Researcher: The target is a BlaI/MecI/CopY family transcriptional regulator from Angelakisella massiliensis.

Target sequence: MTIPKKKLSDSELEIMLAVWDAGRPITGSEILQQIRQKRTWALSTLMTVLTRLVEKGYLACDRSTRNNLYSPLVEEEEYKEEESRSFLHRMYGNSLPSLISCLYKSGAIGDKDLEELQDFLDQAQKEE

Starting nanobody, numbered sequentially along the chain: EVQLVESGGGLVQAGGSLRLSCVASGIGAGLDAAAWYRQPPGNERDWVATIAGSRKYYADSVKGRFTVSRDNAKNTLYLQMNSLEPEDTATYYCWDLGHQIWGQGTLVTVSS

Modelled complex:
């Protein structure tokens, strides 16, 4: 399955995170209840965004029952891989060290994060 | 227009197995997202399984016994039913989430 070309907005990503976390097909009401823990959402607004996500190819909607059931067509890991690659390309010319340097200089990450990264690199080199 | 045709139903003894097929035909046919439903005699249609993208979901009553799958090259959805019980007796329907259409159904009868 090819990742849809249209990116997720912040609101769309919030909804997709709820759907990915569900582990089963879920209704719009169930999605609403989960995302309202973070901020105010109108049901009508949610339904409009869900329709958009279906049109973009991120969700499938089963309309055979009284309440629509939503399932993801794109896996969270697939989306994260493509979005991370795209972001690194667009902003940092595919230079991971440039991204890490930017985050460290800004204080967004610190020495503990660099230690964890070093541990990851050590492990990845041993396992390939 | 897309059409769905189920097959593979029949009479089987409890503990037996059946494999149902649902073939999608027509221009634009595809089963990226599809489901199996069943309607026991005299009852409402119940959800059985859904396949969407790489995910497969099952009703609790069939989990571990039924497996949904598809062959995209043949535009065919399958339901492998093992360890069948009399309570599995129903007409089984294929539902295409993308085109929002039903098949005609295939009857499965499980005798004790």
């Amino acid at each position: 399955m090819t990742i849809p070309k249209k990116k997720l907005s912040d609101s769309e990503l919030e909804i997709m995170l709820a759907v990915w976390d569900a582990g089963r097909p879920i209704t719009g009401s169930e999605i609403l209840q989960q995302i309202r823990q973070k901020r105010t959402w109108a049901l009508s607004t949610l339904m409009t965004v869900l329709t958009r996500l279906v049109e973009k190819g991120y969700l499938a909607c089963d309309r055979s029952t009284r309440n629509n059931l939503y399932s993801p067509l794109v896996e969270e890991e697939e989306y994260k891989e493509e979005e991370s690659r795209s972001f690194l390309h667009r902003m940092y010319g595919n230079s991971l060290p440039s991204l890490i340097s930017c985050l460290y200089k800004s204080g967004a990450i610190g020495d503990k994060d660099l230690e964890e990264l070093q541990d990851f690199l050590d492990q990845a080199q041993k396992e390939e | 227009e897309v059409q769905l045709v189920e097959s593979g139903g029949g009479l089987v003894q409890a503990g037996g197995s059946l494999r149902l097929s649902c073939v999608a035909s027509g221009i634009g046919a595809g089963l990226d997202a599809a489901a199996w439903y069943r309607q026991p005699p005299g009852n409402e249609r119940d959800w059985v399984a859904t396949i969407a993208g790489s995910r497969k979901y099952y009703a609790d009553s069939v989990k571990g016994r039924f497996t949904v799958s598809r062959d995209n090259a043949k535009n065919t959805l399958y339901l492998q039913m093992n360890s069948l019980e009399p309570e599995d007796t129903a007409t089984y329907y294929c539902w295409d989430l993308g085109h929002q259409i039903w098949g005609q159904g295939t009857l499965v009868t499980v005798s004790s």

Modeller: All structures and outcomes here are computed rather than measured, with each effect drawn from comparing predicted interfaces.

Researcher: Is Tyr57Phe, in the nanobody's CDR2, favourable or unfavourable for binding?

Modeller: Strongly unfavourable, by prediction. Tyr57 rests against the target's loop residues Gly23, Arg24 and Pro25, whereas the variant cannot be placed reliably on the target. Only a hydroxyl is removed, and the contacts do not explain so large an effect. The starting design remains the baseline.

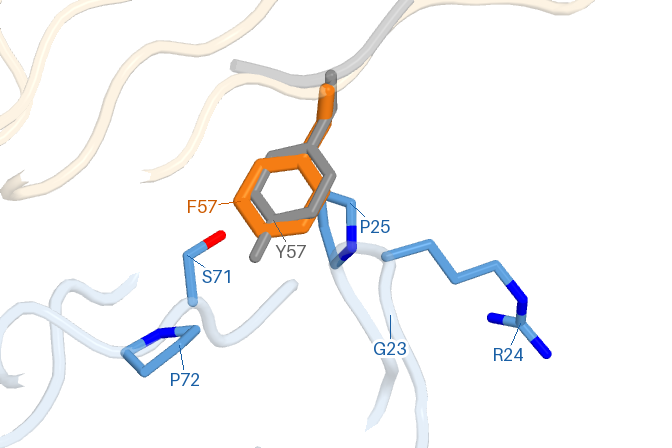
Tyr57Phe near target Gly23, Arg24 and Pro25, with the old side chain gray, the new one orange and the target's residues blue. Dashes in these pictures mark polar contacts in a single prediction; only those that persist from model to model count as bonds in the text.

Researcher: What is the impact of Leu97Tyr, in CDR3, on binding strength?

Modeller: Predicted binding strength decreases sharply. Leu97 lies against Ala60, Cys61 and Asp62 on a target strand, and with tyrosine no dependable binding arrangement emerges. A long, rigid aromatic side chain may fit poorly where leucine sits. The replacement is dropped.

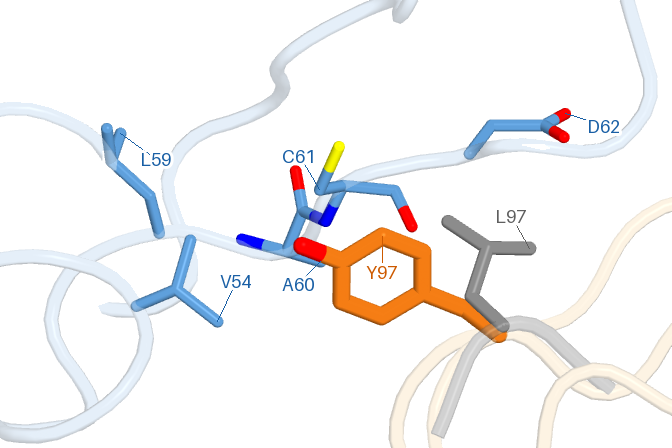
Leu97Tyr, with the variant laid onto the baseline's pose, beside target Ala60, Cys61 and Asp62.

Researcher: Does Arg55Lys, in CDR2, leave binding intact?

Modeller: Yes, predicted binding is essentially untouched. Arg55 contacts target Trp20, Pro72 and Glu75, with a hydrogen bond to the Trp20 backbone and a salt bridge to Glu75. Lysine keeps only the packing against Glu75, while binder Gln100 gains a hydrogen bond to the backbone of target Arg63. Either that gain compensates, or arginine's interactions contribute less than they appear to. The baseline keeps Arg55.

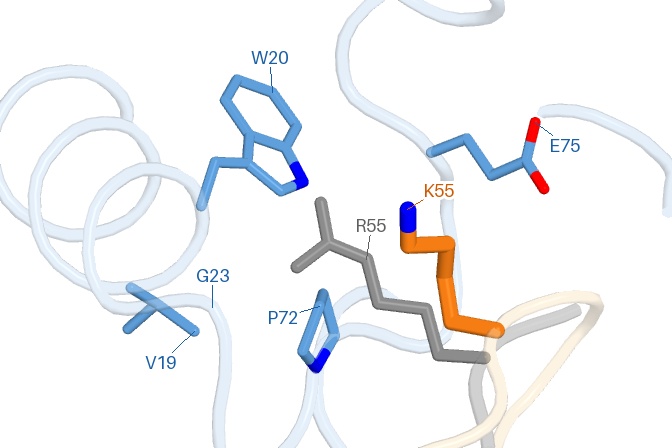
Arg55Lys with target Trp20, Pro72 and Glu75.

Researcher: Are Tyr57Trp and Leu97Ile together favourable or unfavourable?

Modeller: The pair is predicted to be very unfavourable. The original residues cover the target's Gly23 to Pro25 loop and Ala60 to Asp62 strand, so two patches change at once. The resulting complex is too uncertain to read new contacts from, and this variant cannot apportion the blame. The baseline is unchanged.

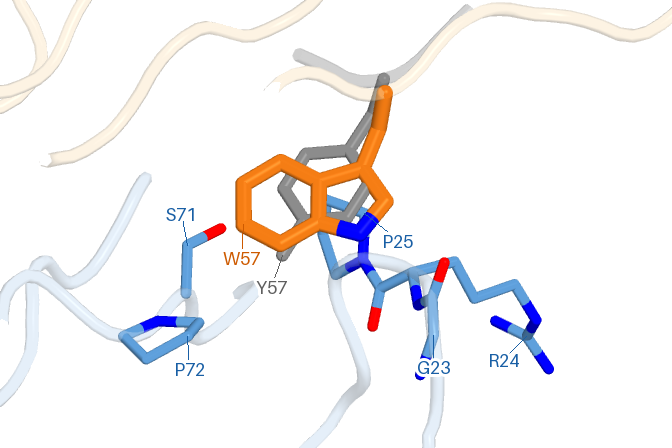
Tyr57Trp, from the variant that also carries Leu97Ile, near target Gly23, Arg24 and Pro25.

Researcher: How does Ser54Ala combined with Tyr57Trp affect binding strength?

Modeller: Modelled binding strength falls steeply. Alanine lacks the hydroxyl through which Ser54, in CDR2, hydrogen-bonds to target Glu75, and tryptophan brings a larger ring to the target loop around Pro25. No trustworthy placement results. Tyr57Trp is common to both double variants, which makes it a suspect, though neither isolates it. Both replacements are set aside.

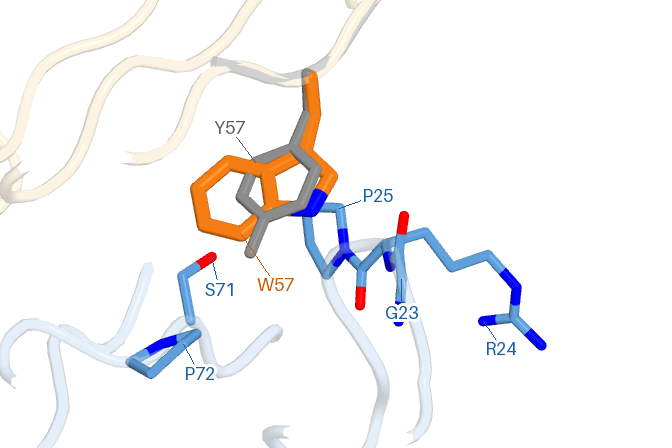
Tyr57Trp, with the Ser54Ala-containing variant laid onto the baseline's pose, near target Gly23, Arg24 and Pro25.

Researcher: Does Gln100Glu, in CDR3, leave binding intact?

Modeller: Yes, and it is predicted to improve it. Gln100 already leans on Arg63 in a target loop. Glutamate keeps that contact and adds a salt bridge. The two side chains have nearly the same shape and reach, so the gain probably comes from placing a negative charge beside the positive arginine. This variant becomes the baseline.

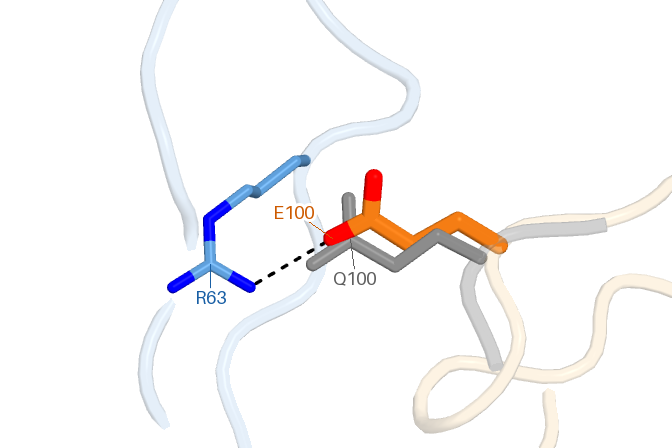
Gln100Glu beside target Arg63.

Researcher: On that baseline, is Leu97Trp favourable or unfavourable?

Modeller: Markedly unfavourable in the prediction. Tryptophan retains leucine's contacts with target Ala60, Cys61 and Asp62 and also reaches Pro25 and Ser71. Elsewhere, however, binder Tyr37 loses its hydrogen bond to target Asp62, binder Trp47 leaves target Pro25, and binder Tyr57 leaves target Gly23. The bulky ring seems to make its own contacts at its neighbours' expense. Leu97 stays.

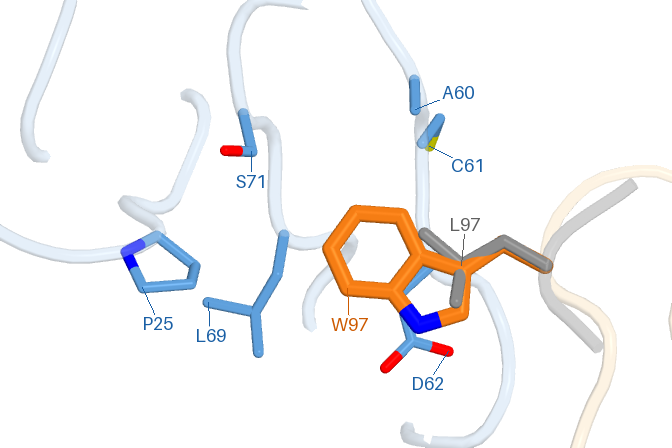
Leu97Trp among target Pro25, Ala60, Cys61, Asp62 and Ser71.

Researcher: What does Glu100Asp do to binding strength?

Modeller: It is expected to decrease greatly. Glu100 both touches target Arg63 and pairs with its charge, while the aspartate variant has no convincing bound arrangement. Aspartate carries the same charge on a chain one carbon shorter, which suggests that reach matters too. The baseline retains glutamate.

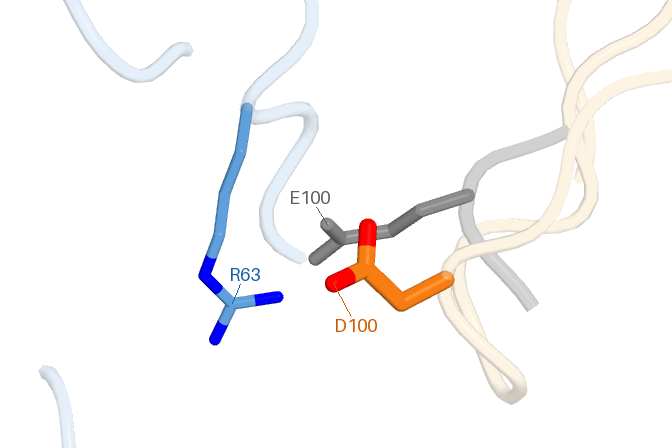
Glu100Asp beside target Arg63.

Researcher: Is binding left intact by Gly53Ala, in CDR2?

Modeller: No, the prediction is that it impairs binding. Gly53 only grazes target Leu73, and alanine's methyl group makes fuller contact with it. That added contact does not explain the loss. Perhaps the binder loop benefits from glycine's backbone freedom or small size. Gly53 is kept.

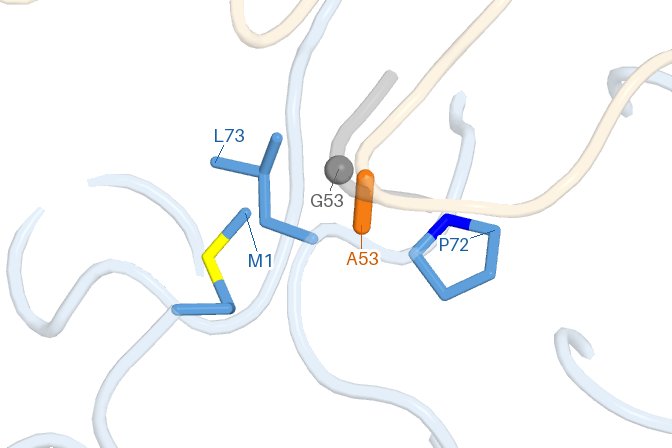
Gly53Ala near target Met1, Pro72 and Leu73.

Researcher: With Glu100 now present, is Tyr57Phe favourable or unfavourable?

Modeller: Again it is computed to be strongly unfavourable. This time the contacts can be read: phenylalanine still meets target Gly23, Arg24 and Pro25 and adds Pro72, but binder Arg55 loses its hydrogen bond to the backbone of target Trp20. Tyrosine's hydroxyl may help position this part of CDR2, although it shows no hydrogen bond of its own to the target. Tyr57 stays.

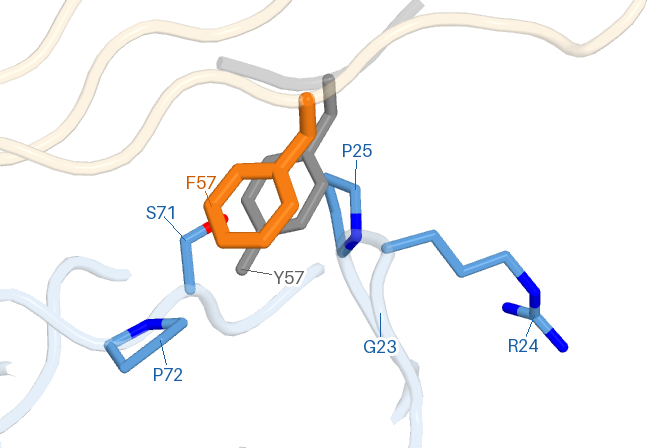
Tyr57Phe with target Gly23, Arg24, Pro25 and Pro72.

Researcher: What is the impact of Ser54Lys together with Leu97Ile?

Modeller: Predicted binding strength increases. Serine's hydrogen bond to target Glu75 gives way to a longer, positive side chain that touches target Met1, Glu75 and Glu78, forming a salt bridge with Glu78 on a helix. Isoleucine covers target Ala60, Cys61 and Asp62 just as leucine does. Lysine's match to the acidic patch is a plausible cause, but neither replacement is seen alone. Both enter the baseline.

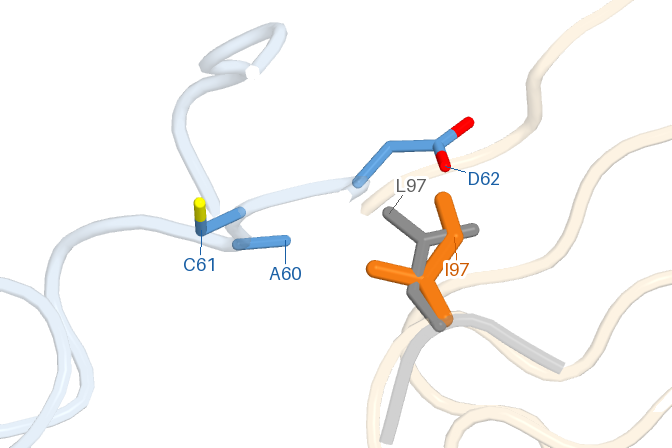
Leu97Ile, from the variant that also carries Ser54Lys, beside target Ala60, Cys61 and Asp62.

Researcher: Does Ala52Val, in CDR2, leave binding intact?

Modeller: No, modelled binding is impaired. Ala52 just brushes target Ser71, Pro72 and Leu73, while valine sits against Ala60, Ser71 and Leu73. Binder Arg55 gains packing against target Trp20, but binder Ile97 loses contact with target Cys61. The branched side chain may nudge the surfaces out of their better fit. Alanine remains in the baseline.

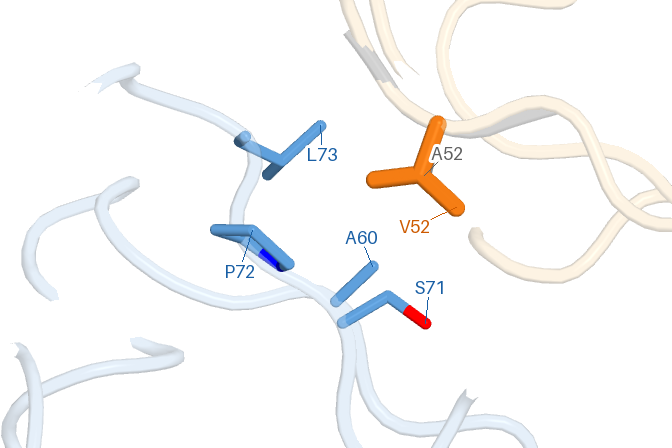
Ala52Val among target Ala60, Ser71, Pro72 and Leu73.

Researcher: Is Glu100Trp favourable or unfavourable for binding?

Modeller: Highly unfavourable, according to the prediction. Tryptophan cannot form glutamate's salt bridge with target Arg63, and the nanobody's position becomes uncertain. Aromatic rings can stack against arginine, but this site appears to prefer a side chain of glutamate's length and charge. Glu100 is retained.

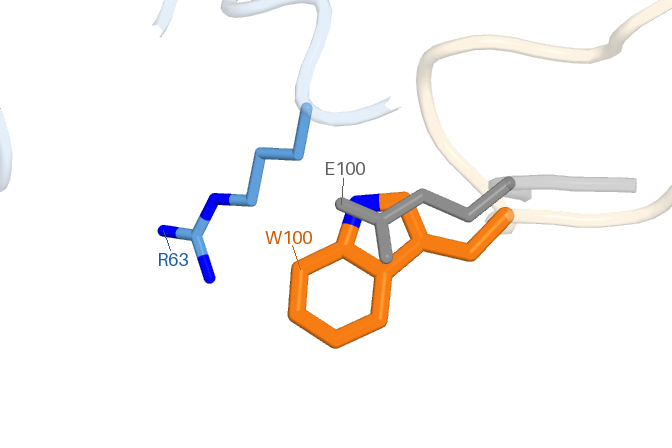
Glu100Trp beside target Arg63.

Researcher: How does Arg55Asn affect binding strength?

Modeller: Computed binding strength increases. Arginine's salt bridge to target Glu75 and hydrogen bond to the Trp20 backbone disappear. Asparagine instead hydrogen-bonds to the backbone of target Pro72 and Val74, and binder Tyr57 gains contact with target Pro72. A short amide seems well suited to the main chain of this loop. The neutral result with lysine also suggests that arginine's salt bridge is dispensable. Asn55 joins the baseline.

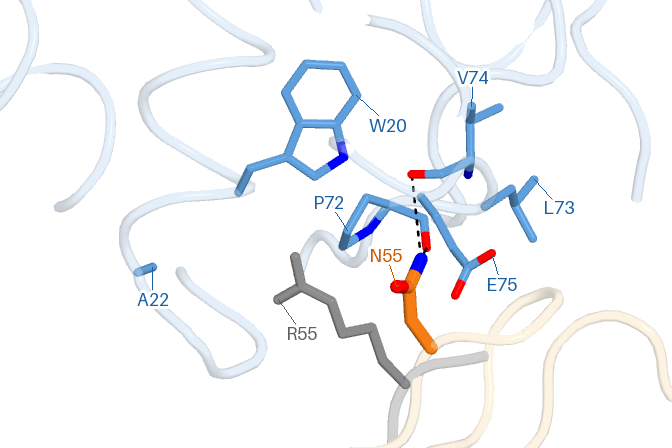
Arg55Asn with target Trp20, Pro72, Val74 and Glu75.

Researcher: Do Ala52Pro and Gly53Ser together leave binding intact?

Modeller: No, they are expected to impair it. Where alanine and glycine make only glancing contact, proline settles against target Ser71 and serine against target Leu73. Binder Asn55 now touches target Glu75 but loses its backbone hydrogen bonds to Pro72 and Val74. Adding proline or removing glycine could each reshape CDR2, so the loss cannot be pinned on one. Neither is carried forward.

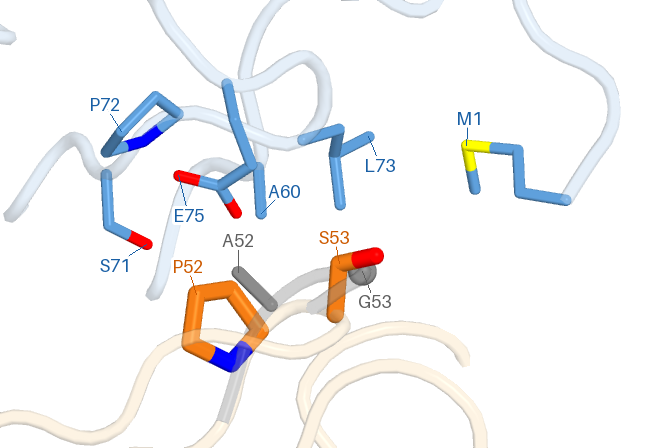
Ala52Pro and Gly53Ser near target Ser71, Pro72, Leu73 and Glu75.

Researcher: Is Ile97Tyr favourable or unfavourable?

Modeller: It is predicted to be very unfavourable. In the baseline, Ile97 contacts target Ala60 and Asp62, while tyrosine yields no reliable complex. This agrees with the earlier tyrosine and tryptophan variants here, and suggests that the site accommodates large aromatic rings poorly. Isoleucine stays.

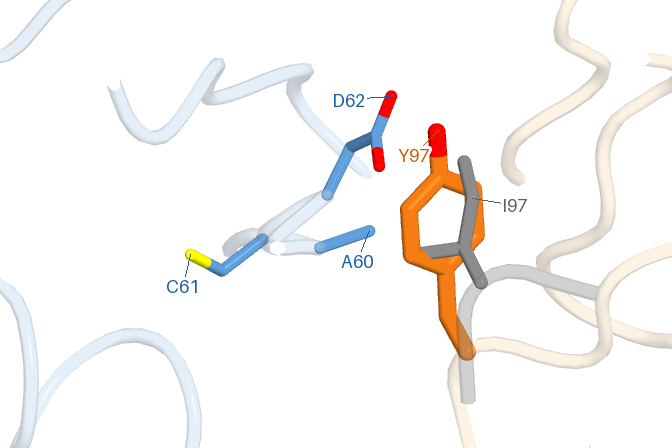
Ile97Tyr beside target Ala60, Cys61 and Asp62.

Researcher: Which design is best overall?

Modeller: The one carrying Ser54Lys, Arg55Asn, Leu97Ile and Gln100Glu. Its predicted binding is far better than the starting design's, with moderate confidence in the modelled interface.

Final sequence: EVQLVESGGGLVQAGGSLRLSCVASGIGAGLDAAAWYRQPPGNERDWVATIAGKNKYYADSVKGRFTVSRDNAKNTLYLQMNSLEPEDTATYYCWDIGHEIWGQGTLVTVSS

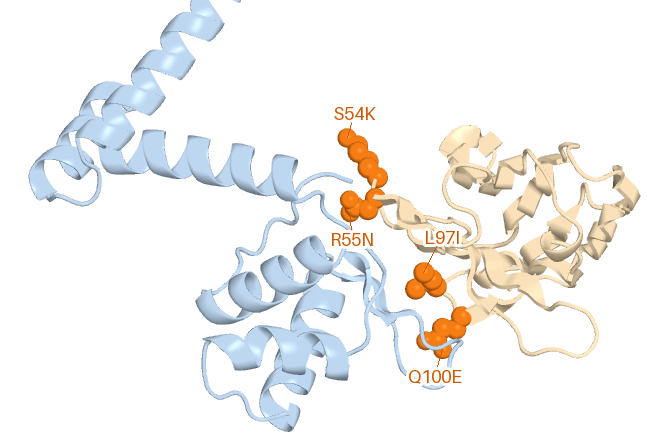
The whole final complex, with the target pale blue, the binder pale orange and the side chains that differ from the start as orange spheres.

Researcher: What does this target want from a binder?

Modeller: In CDR3, the predictions favour glutamate at position 100, with the charge and reach to pair with target Arg63, and an aliphatic side chain, isoleucine or leucine, at 97 against target Ala60 and Asp62.

In CDR2, they favour tyrosine at 57 against the target's Gly23 to Pro25 loop, and asparagine at 55 to bond with the backbone of target Pro72 and Val74. Lysine at 54 appears to suit the nearby acidic patch, though its benefit is seen only alongside Leu97Ile, and in the final complex it touches target Glu75 without the Glu78 salt bridge.

Unchanged binder residues complete the interface. Tyr37 hydrogen-bonds to target Asp62 and Ser64, and Trp95 to target Asp62. Binder Trp95 and Trp102 lie against target Ser64, while binder Trp47 and Thr50 meet target Pro25. Their tolerance for replacement is unknown.

The predictions argue against tyrosine or tryptophan at binder position 97, aspartate or tryptophan at 100, phenylalanine and probably tryptophan at 57, and enlarging Ala52 or Gly53. They favour matching charge, length and hydrogen bonding over adding bulk, since extra contact at one position often comes with lost contacts elsewhere.